# Substitutions in an antibody Fv modelled against colicin

The starting design was an antibody Fv of 220 residues that sat across a helix and a neighbouring strand of its target, a colicin from Pseudomonadota. All structures and effects on binding described here were computed, and none was measured.

Target sequence: MANLPDWLVACFRIALLGEIYCNVWAIAVGFDDRNKVLIRYYLDREPTDFDLESIEIVAVNFDALRGGQEVKEVAVQCVYSAVRMNELDPLSGFIFARREYGMNVIRLPNSNVTSE

Starting design: VH: DVQLQESGPSLVKPSQTLSLTCSVTGDSIISGHWSWIRKFPGNRLEYMGYVFKNGSIVYNPSLKSRISITRDTSKNQYYLDLNSVTTEDTATYYCANLGFKYWGQGTLVTVSA VL: DIVLTQSPATLSVTPGNSVSLSCRASQSVELFLHWYQQKSHESPRLLIKYASNPLSGIPSRFRGRGRGTRFRLSINSVETEDFGMYFCQQRSGTRYTFGGGTKLEIK

Co-folded model of the target and the binder:
């Protein structure tokens, strides 16, 4: 059971305001004992320049919002995935999942994707 | 089209504050993210910090004790203050948008006694 | 910080020949790597964003490749206006860093 600190979740709530768009189907955050943050977008398509630019903005918004909280590094990844939500690596926890339920997977017109 | 222009002194004495202005035309500074970069003699480039459209600021940690970036949305300008300069701060200073597609012409600032 | 190592430091080439410039990252930067050209007395010019995507107006002889820790900028049939400095930059986090540059000069 991965647990993100409450302060980190609160920061991402603010950093993501107005930044989530239809191709982002889940966002996972890793936070390790070295105080390294990894932000991962799971996308419904191969990453485009727009997706890469979008995650950069969220990362810097987060880094600006963390205040005095110790974060050694912030890194970003965009990954295309056609698998179900329960097969995605949650890292230290999801901070967004499309339909927030994680049970309905809506990928590109693709009947191989199933919800849980 | 977006244009950026640096302005400020070309010579600063050691221990003083280096202050530069970036004037932005062709876009509002509240619609974009803006940065300061410098290029040392010997061609080493260093980001200094950036200000985001929401007003948030991120500094290069190596400069954090000495740097201040601010903006004036009514003048469509943003600013760099670098305190306690030494000769090692001699560089060409650029303003640029965060994507580094639009750059100012650069201004050489020499720090010498 | 992520260190970007560019090699060679200087590359001498006769116009018309092709060259390849290297950028290596100390840890994975995924696709978050950009290439810049800087000619004497000019501001840097963004050539390639996200490893392989040229900006509008960049000649097709410039091509970027790579992912992770190893990246290359190729210039097919170098022209006289291509001489100058070339820098890579990574943006895989919030602490952007530049490589030390490769000087492309006439042989």
């Amino acid at each position: 059971m991965a647990n993100l600190p409450d302060w980190l979740v609160a920061c991402f709530r603010i950093a993501l305001l107005g930044e989530i768009y239809c191709n982002v189907w889940a966002i996972a955050v890793g936070f390790d004992d070295r105080n390294k943050v990894l932000i991962r977008y799971y996308l419904d398509r191969e990453p485009t320049d727009f997706d890469l630019e979008s995650i950069e903005i969220v990362a810097v918004n987060f880094d600006a919002l963390r205040g005095g909280q110790e974060v050694k590094e912030v890194a970003v990844q965009c990954v295309y995935s056609a698998v179900r939500m329960n097969e995605l690596d949650p890292l230290s926890g999801f901070i967004f999942a499309r339909r927030e339920y994680g049970m309905n997977v809506i990928r590109l017109p693709n009947s191989n994707v199933t919800s849980e | 089209d977006v244009q950026l222009q640096e302005s400020g002194p070309s010579l600063v004495k050691p221990s003083q504050t280096l202050s530069l202005t970036c004037s932005v035309t062709g876009d509002s500074i509240i619609s974009g993210h803006w940065s300061w970069i410098r290029k040392f003699p010997g061609n080493r480039l260093e980001y200094m910090g950036y200000v985001f459209k929401n007003g948030s600021i991120v500094y290069n940690p190596s400069l954090k004790s000495r740097i201040s970036i601010t903006r004036d949305t009514s003048k469509n300008q943003y600013y760099l203050d670098l305190n306690s300069v030494t000769t090692e701060d001699t560089a060409t200073y650029y303003c640029a948008n965060l994507g580094f597609k639009y750059w100012g012409q650069g201004t050489l600032v020499t720090v010498s006694a | 910080d992520i260190v970007l190592t560019q090699s060679p430091a200087t590359l001498s080439v006769t116009p018309g020949n092709s060259v390849s410039l290297s950028c290596r990252a100390s840890q994975s930067v995924e696709l978050f790597l950009h290439w810049y050209q800087q000619k004497s007395h000019e501001s840097p010019r963004l050539l390639i964003k996200y490893a392989s995507n040229p900006l509008s107006g960049i000649p097709s002889r410039f091509r970027g490749r790579g992912r992770g820790t190893r990246f290359r900028l190729s210039i097919n049939s170098v022209e006289t206006e291509d001489f100058g400095m070339y820098f890579c930059q990574q943006r895989s986090g919030t602490r952007y860093t530049f490589g030390g540059g490769t000087k492309l000069e006439i042989k």

Residues are numbered sequentially along each chain, not by an antibody scheme. Binder residues are marked VH or VL, and numbered residues with neither mark belong to the target.

VL supplied most of the initial interface. Along the helix, VL Lys49 and VL Arg91 formed salt bridges with Glu53 and Glu56 respectively, while VL Phe32 and VL Tyr50 lay against Leu52 and Glu56. VL Ser92 made a backbone hydrogen bond with Val76 in the strand, and VL Thr94 reached both helix and strand. VH Phe52 rested on Val60, and VH Val58 on Ala64.

## Step 1: VH F52V

Following VH F52V, the target was predicted to be bound better than by the starting design. Both side chains touched Val60 from CDR-H2, and the only new feature was a potentially unfavorable approach of VL Arg95 to the like-charged Arg66. The contacts therefore did not explain the gain. The substitution was carried forward.

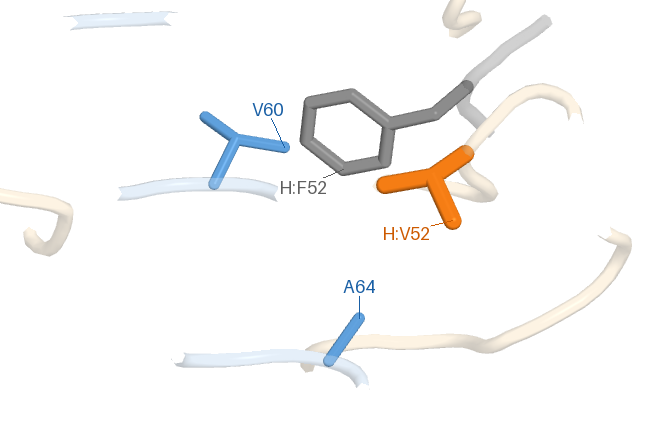
VH F52V near Val60 and Ala64, with the old side chain in gray, the new one in orange and target residues in blue. Only one of the repeated predictions is pictured each time, with dashes for its possible hydrogen bonds; a bond that most other predictions lack is treated as absent in the text.

## Step 2: VL G93T

Our model estimated that VL G93T boosted binding, and it was kept. Glycine in this CDR-L3 position had only grazed Val74 and Ala75, whereas threonine settled against Glu73 and Ala75. Next door, VL Thr94 gained a backbone hydrogen bond with Val74 but lost contact with Val60. A hydrogen bond also appeared between VH Tyr50 and Asp63, while that between VL Glu30 and Gln77 disappeared. Threonine is β-branched and favors an extended backbone, so it may have steadied the loop alongside the target strand.

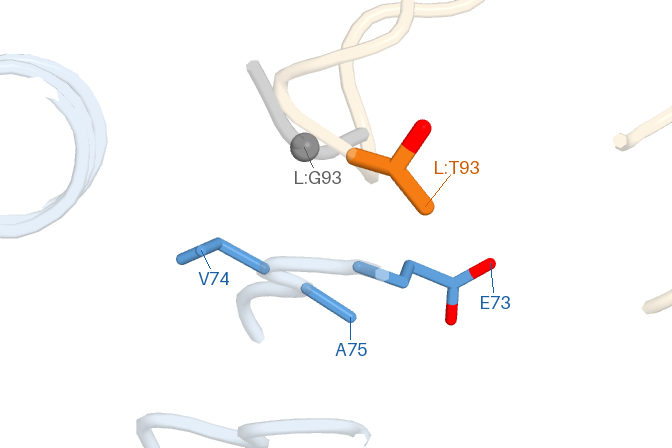
VL G93T with Glu73, Val74 and Ala75.

## Step 3: VH L98F

Benchmarked against the best design so far, the VH L98F variant ranked about equally for predicted binding. The CDR-H3 leucine touched Val60, and phenylalanine reached Glu56 as well. The extra contact brought no evident benefit, so leucine stayed.

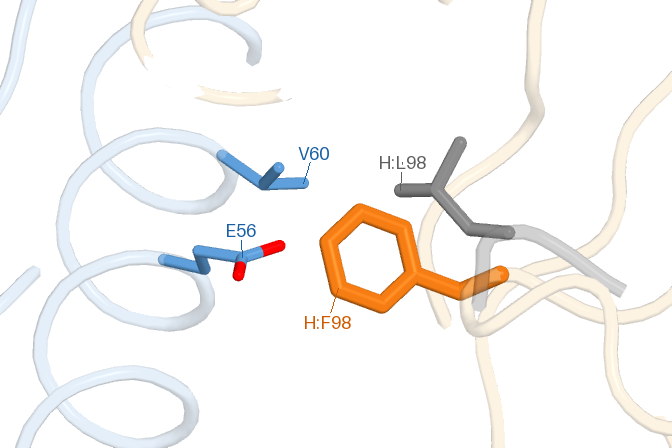
VH L98F with Glu56 and Val60.

## Step 4: VH H33F + VL S92F

What VH H33F + VL S92F produced in the model was tighter binding, and both substitutions were retained. In CDR-H1, histidine had touched only Val60, while phenylalanine spanned Ile57, Val60 and Asn61. VL Phe92 preserved the backbone bond to Val76 and added contact with Ala75. Elsewhere, VL Glu30 regained its bond to Gln77, and VL Thr94 its contact with Val60. Broader nonpolar coverage plausibly helped, but neither substitution was tested alone.

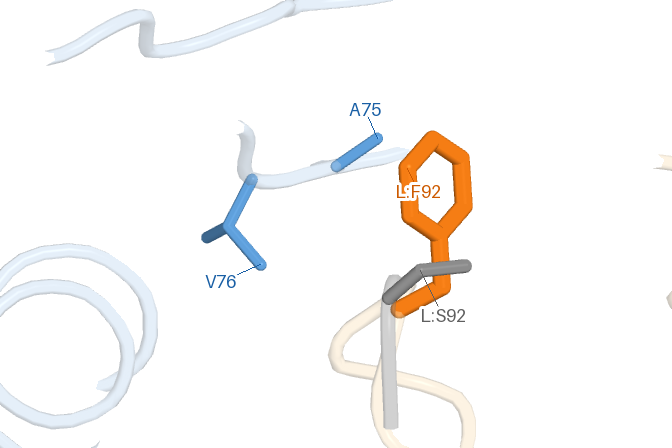
VL S92F with Ala75 and Val76.

## Step 5: VL T94L

Introducing VL T94L was predicted to lower binding, and it was dropped. Leucine kept threonine's contacts with Ala59, Val60 and Val74, including the backbone bond, but had no hydroxyl to hydrogen-bond with Asp63. VH Phe33 also lost Ile57 and Asn61, and VL Thr93 lost Ala75. Placing a larger, nonpolar group against the carboxylate probably contributed to the decline.

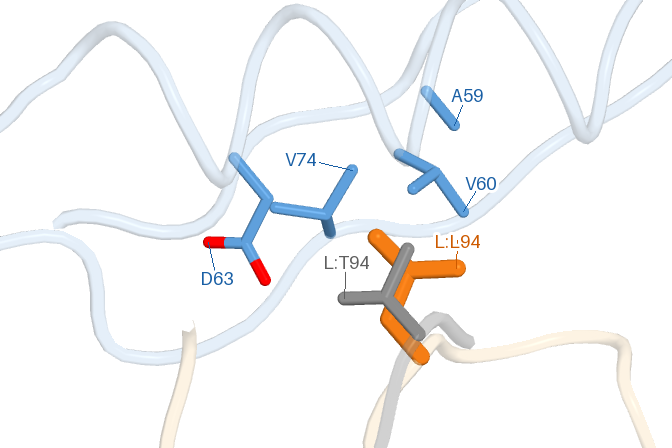
VL T94L with Ala59, Val60, Asp63 and Val74.

## Step 6: VH V52Y + VL Y50K

Following VH V52Y + VL Y50K, the target was expected to be bound far worse than by the best design so far. VH Tyr52 gave up Val60 and hydrogen-bonded to Asn61. In CDR-L2, VL Lys50 formed a salt bridge with Glu53 but lacked the tyrosine's hydrogen bonds to Glu56 and the Glu53 backbone. VL Asn53 also came away from Asp49. The new polar contacts apparently could not replace the old fit, although the loss could not be assigned to either substitution. Both were discarded.

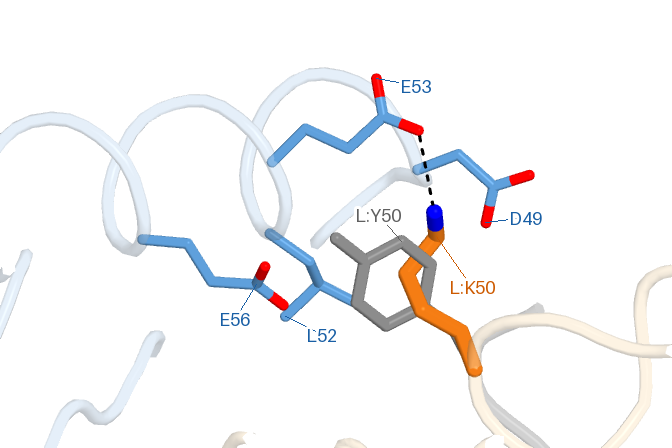
VL Y50K with Asp49, Leu52, Glu53 and Glu56.

## Step 7: VL T93S

Our model estimated that VL T93S diminished binding, so threonine remained. Serine still met Glu73 but no longer Ala75. Because serine keeps the hydroxyl and lacks only the methyl group, threonine's advantage seemed to lie in its branched shape.

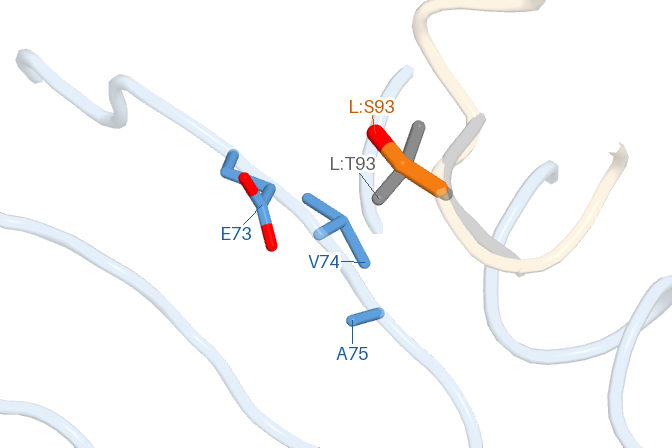
VL T93S with Glu73, Val74 and Ala75.

## Step 8: VL T94F

Against the best design so far, the VL T94F variant ranked far lower for computed binding and was set aside. The ring added contacts with Glu56 and Val76, but both the hydrogen bond to Asp63 and the backbone bond to Val74 were lost. VL Tyr50 also lost its bond to the Glu53 backbone. The space between helix and strand appeared too tight to take a ring without disturbing the surrounding interface.

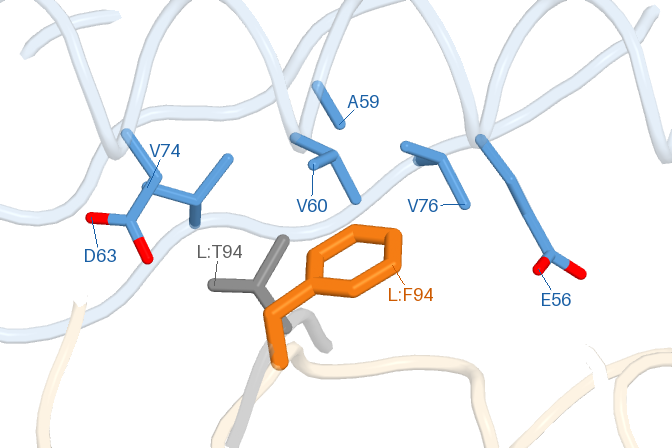
VL T94F with Glu56, Ala59, Val60, Asp63, Val74 and Val76.

## Step 9: VH Y50R

What VH Y50R produced was essentially unaltered predicted binding. By this stage the CDR-H2 tyrosine contacted only Val60, and arginine kept that contact while adding a salt bridge with Asp63. The cost of removing water from the charges may have offset their attraction. Tyrosine was retained.

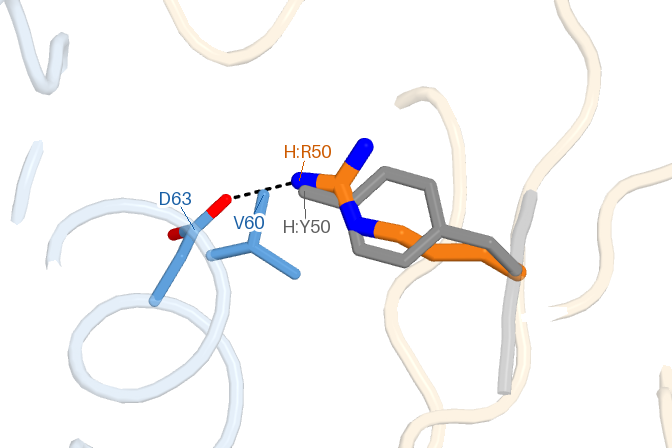
VH Y50R with Val60 and Asp63.

## Step 10: VL T93V

Introducing VL T93V left modelled binding about the same, and it was not adopted. Valine matched threonine's contacts with Glu73 and Ala75 and added Val74. Together with the glycine and serine results, this suggested that β-branching mattered here and the hydroxyl was dispensable.

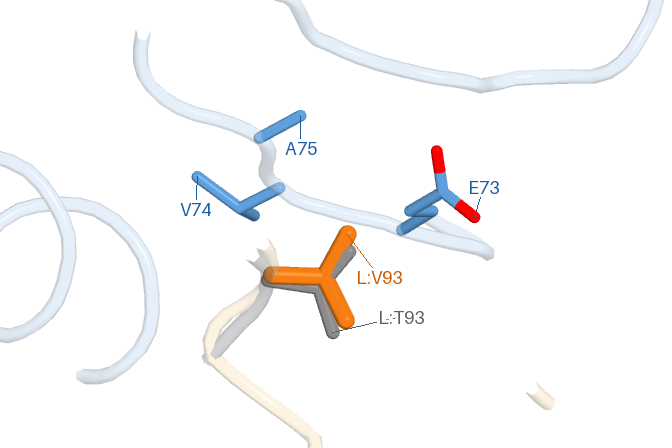
VL T93V with Glu73, Val74 and Ala75.

## Step 11: VL N53I

Following VL N53I, the target was predicted to be bound about as well as by the best design so far. Isoleucine stayed against Asp49 without asparagine's hydrogen bond, while the framework residue VL Lys49 gained a salt bridge to the same aspartate. One interaction may have compensated for the other. Asparagine stayed.

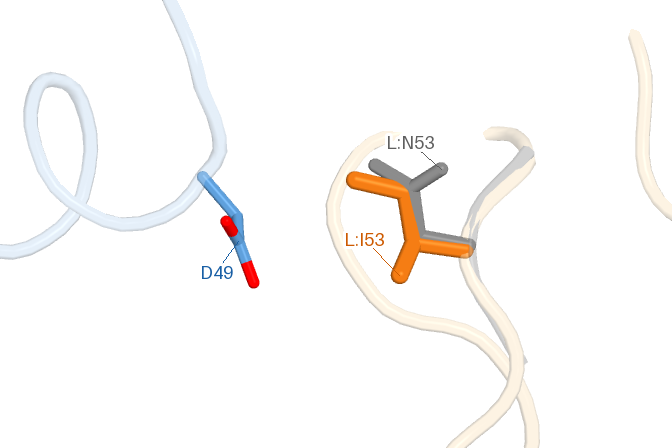
VL N53I with Asp49.

## Step 12: VH S56D

Our model estimated that VH S56D did not appreciably change binding, so serine was kept. Serine lay against Ala64, whereas aspartate only brushed Ala64 and Leu65. This contact near the end of the helix seemed to contribute little.

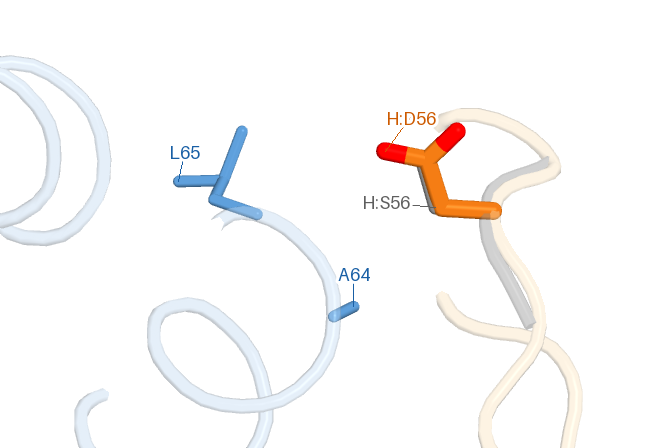
VH S56D with Ala64 and Leu65.

## Step 13: VL R91S + VL T94Y

Benchmarked against the best design so far, VL R91S + VL T94Y ranked far lower for predicted binding and was rejected. The variant could not be placed reliably on the target, so its contacts were unknown. Serine could not reproduce arginine's salt bridge with Glu56, and tyrosine put a ring where phenylalanine had already fared badly. Either substitution, or both, could have been responsible.

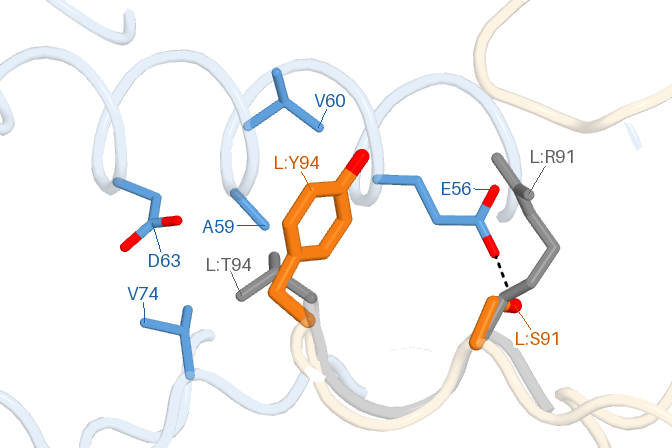
VL R91S + VL T94Y with Glu56, Ala59, Val60, Asp63 and Val74.

## Step 14: VH F33Y + VL T93H

What VH F33Y + VL T93H produced was weaker computed binding, and neither was kept. VH Tyr33 retained the phenylalanine's contacts and added a hydrogen bond to Asn61, VL His93 still met Glu73 and Ala75, and VH Lys53 gained a salt bridge with Glu19. These contacts did not account for the decline. Loss of β-branching at VL position 93 would fit the earlier steps, but the two effects were not separated.

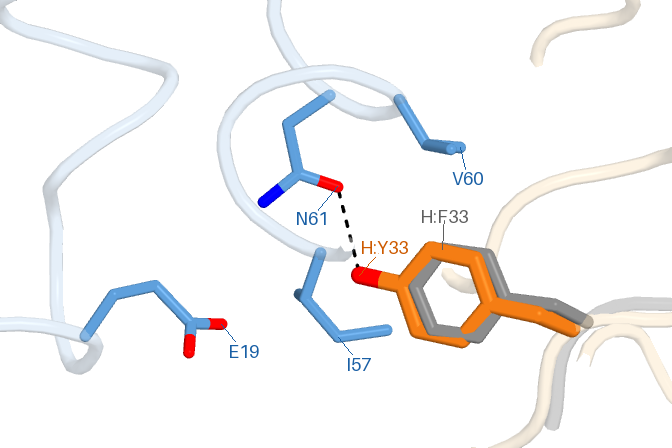
VH F33Y with Glu19, Ile57, Val60 and Asn61.

## Step 15: VH L98F

Introducing VH L98F, now alongside VH Phe33 and VL Phe92, again left predicted binding about level. The ring reached Glu56 and Ile57 in addition to leucine's partner Val60. As in step 3, wider contact gave no clear advantage, and leucine remained.

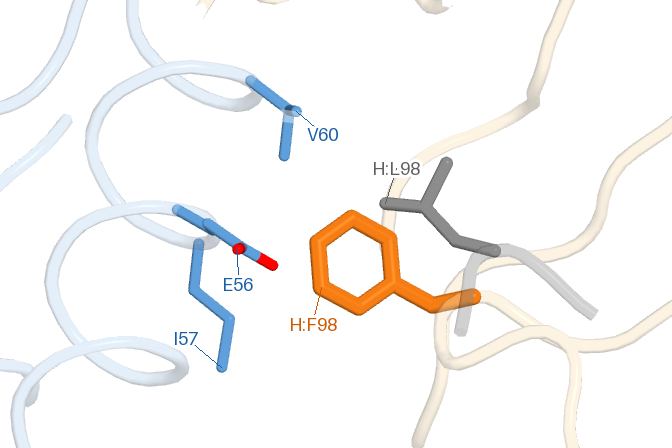
VH L98F with Glu56, Ile57 and Val60.

## Step 16: VL E30D + VL F92Y

Following VL E30D + VL F92Y, the target was expected to be bound about as well as before. The shorter VL Asp30 lost the hydrogen bond to Gln77 and found no lasting partner, while VL Tyr92 engaged Ala75 and Val76 as phenylalanine had. The Gln77 bond thus appeared dispensable, unless opposing effects cancelled. The pair was not carried forward.

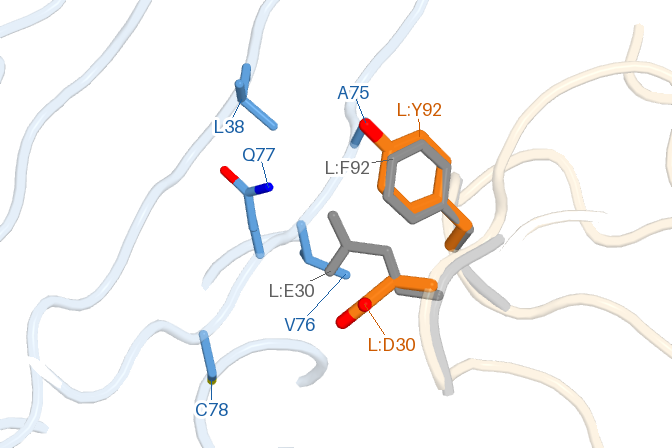
VL E30D + VL F92Y with Leu38, Ala75, Val76, Gln77 and Cys78.

## The design with VH H33F + VH F52V + VL S92F + VL G93T

The best design overall emerged at step 4 and included the substitutions from steps 1 and 2. It ranked far above the starting design for predicted binding, and its interface was modelled with confidence.

Final design: VH: DVQLQESGPSLVKPSQTLSLTCSVTGDSIISGFWSWIRKFPGNRLEYMGYVVKNGSIVYNPSLKSRISITRDTSKNQYYLDLNSVTTEDTATYYCANLGFKYWGQGTLVTVSA VL: DIVLTQSPATLSVTPGNSVSLSCRASQSVELFLHWYQQKSHESPRLLIKYASNPLSGIPSRFRGRGRGTRFRLSINSVETEDFGMYFCQQRFTTRYTFGGGTKLEIK

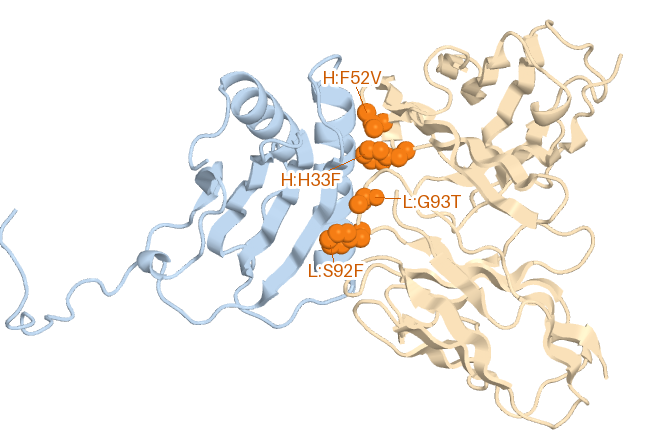
The final complex, with the target in pale blue, the binder in pale orange and side chains that differ from the start as orange spheres.

## What the predictions favored

Along the target strand, the predictions favored a CDR-L3 that paired its backbone with Val74 and Val76. VL position 93 did best with a β-branched residue, threonine or valine. VL position 94 did best with threonine, which fitted between helix and strand and hydrogen-bonded to Asp63. An aromatic ring at VL position 92 suited Ala75, although it was tested only in paired substitutions.

Around Val60, the favored design presented nonpolar side chains: VH Phe33, the compact VH Val52, and VH Leu98, where a ring offered no advantage. On the acidic stretch of the helix it retained the aromatic VL Phe32 and VL Tyr50 and the positively charged VL Lys49 and VL Arg91, none of which was varied alone.

The predictions argued against larger residues at VL position 94, especially rings, and against glycine or serine at VL position 93. Less directly, they cautioned against replacing VL Tyr50 or VL Arg91. An added salt bridge or a wider contact was not in itself enough to improve predicted binding.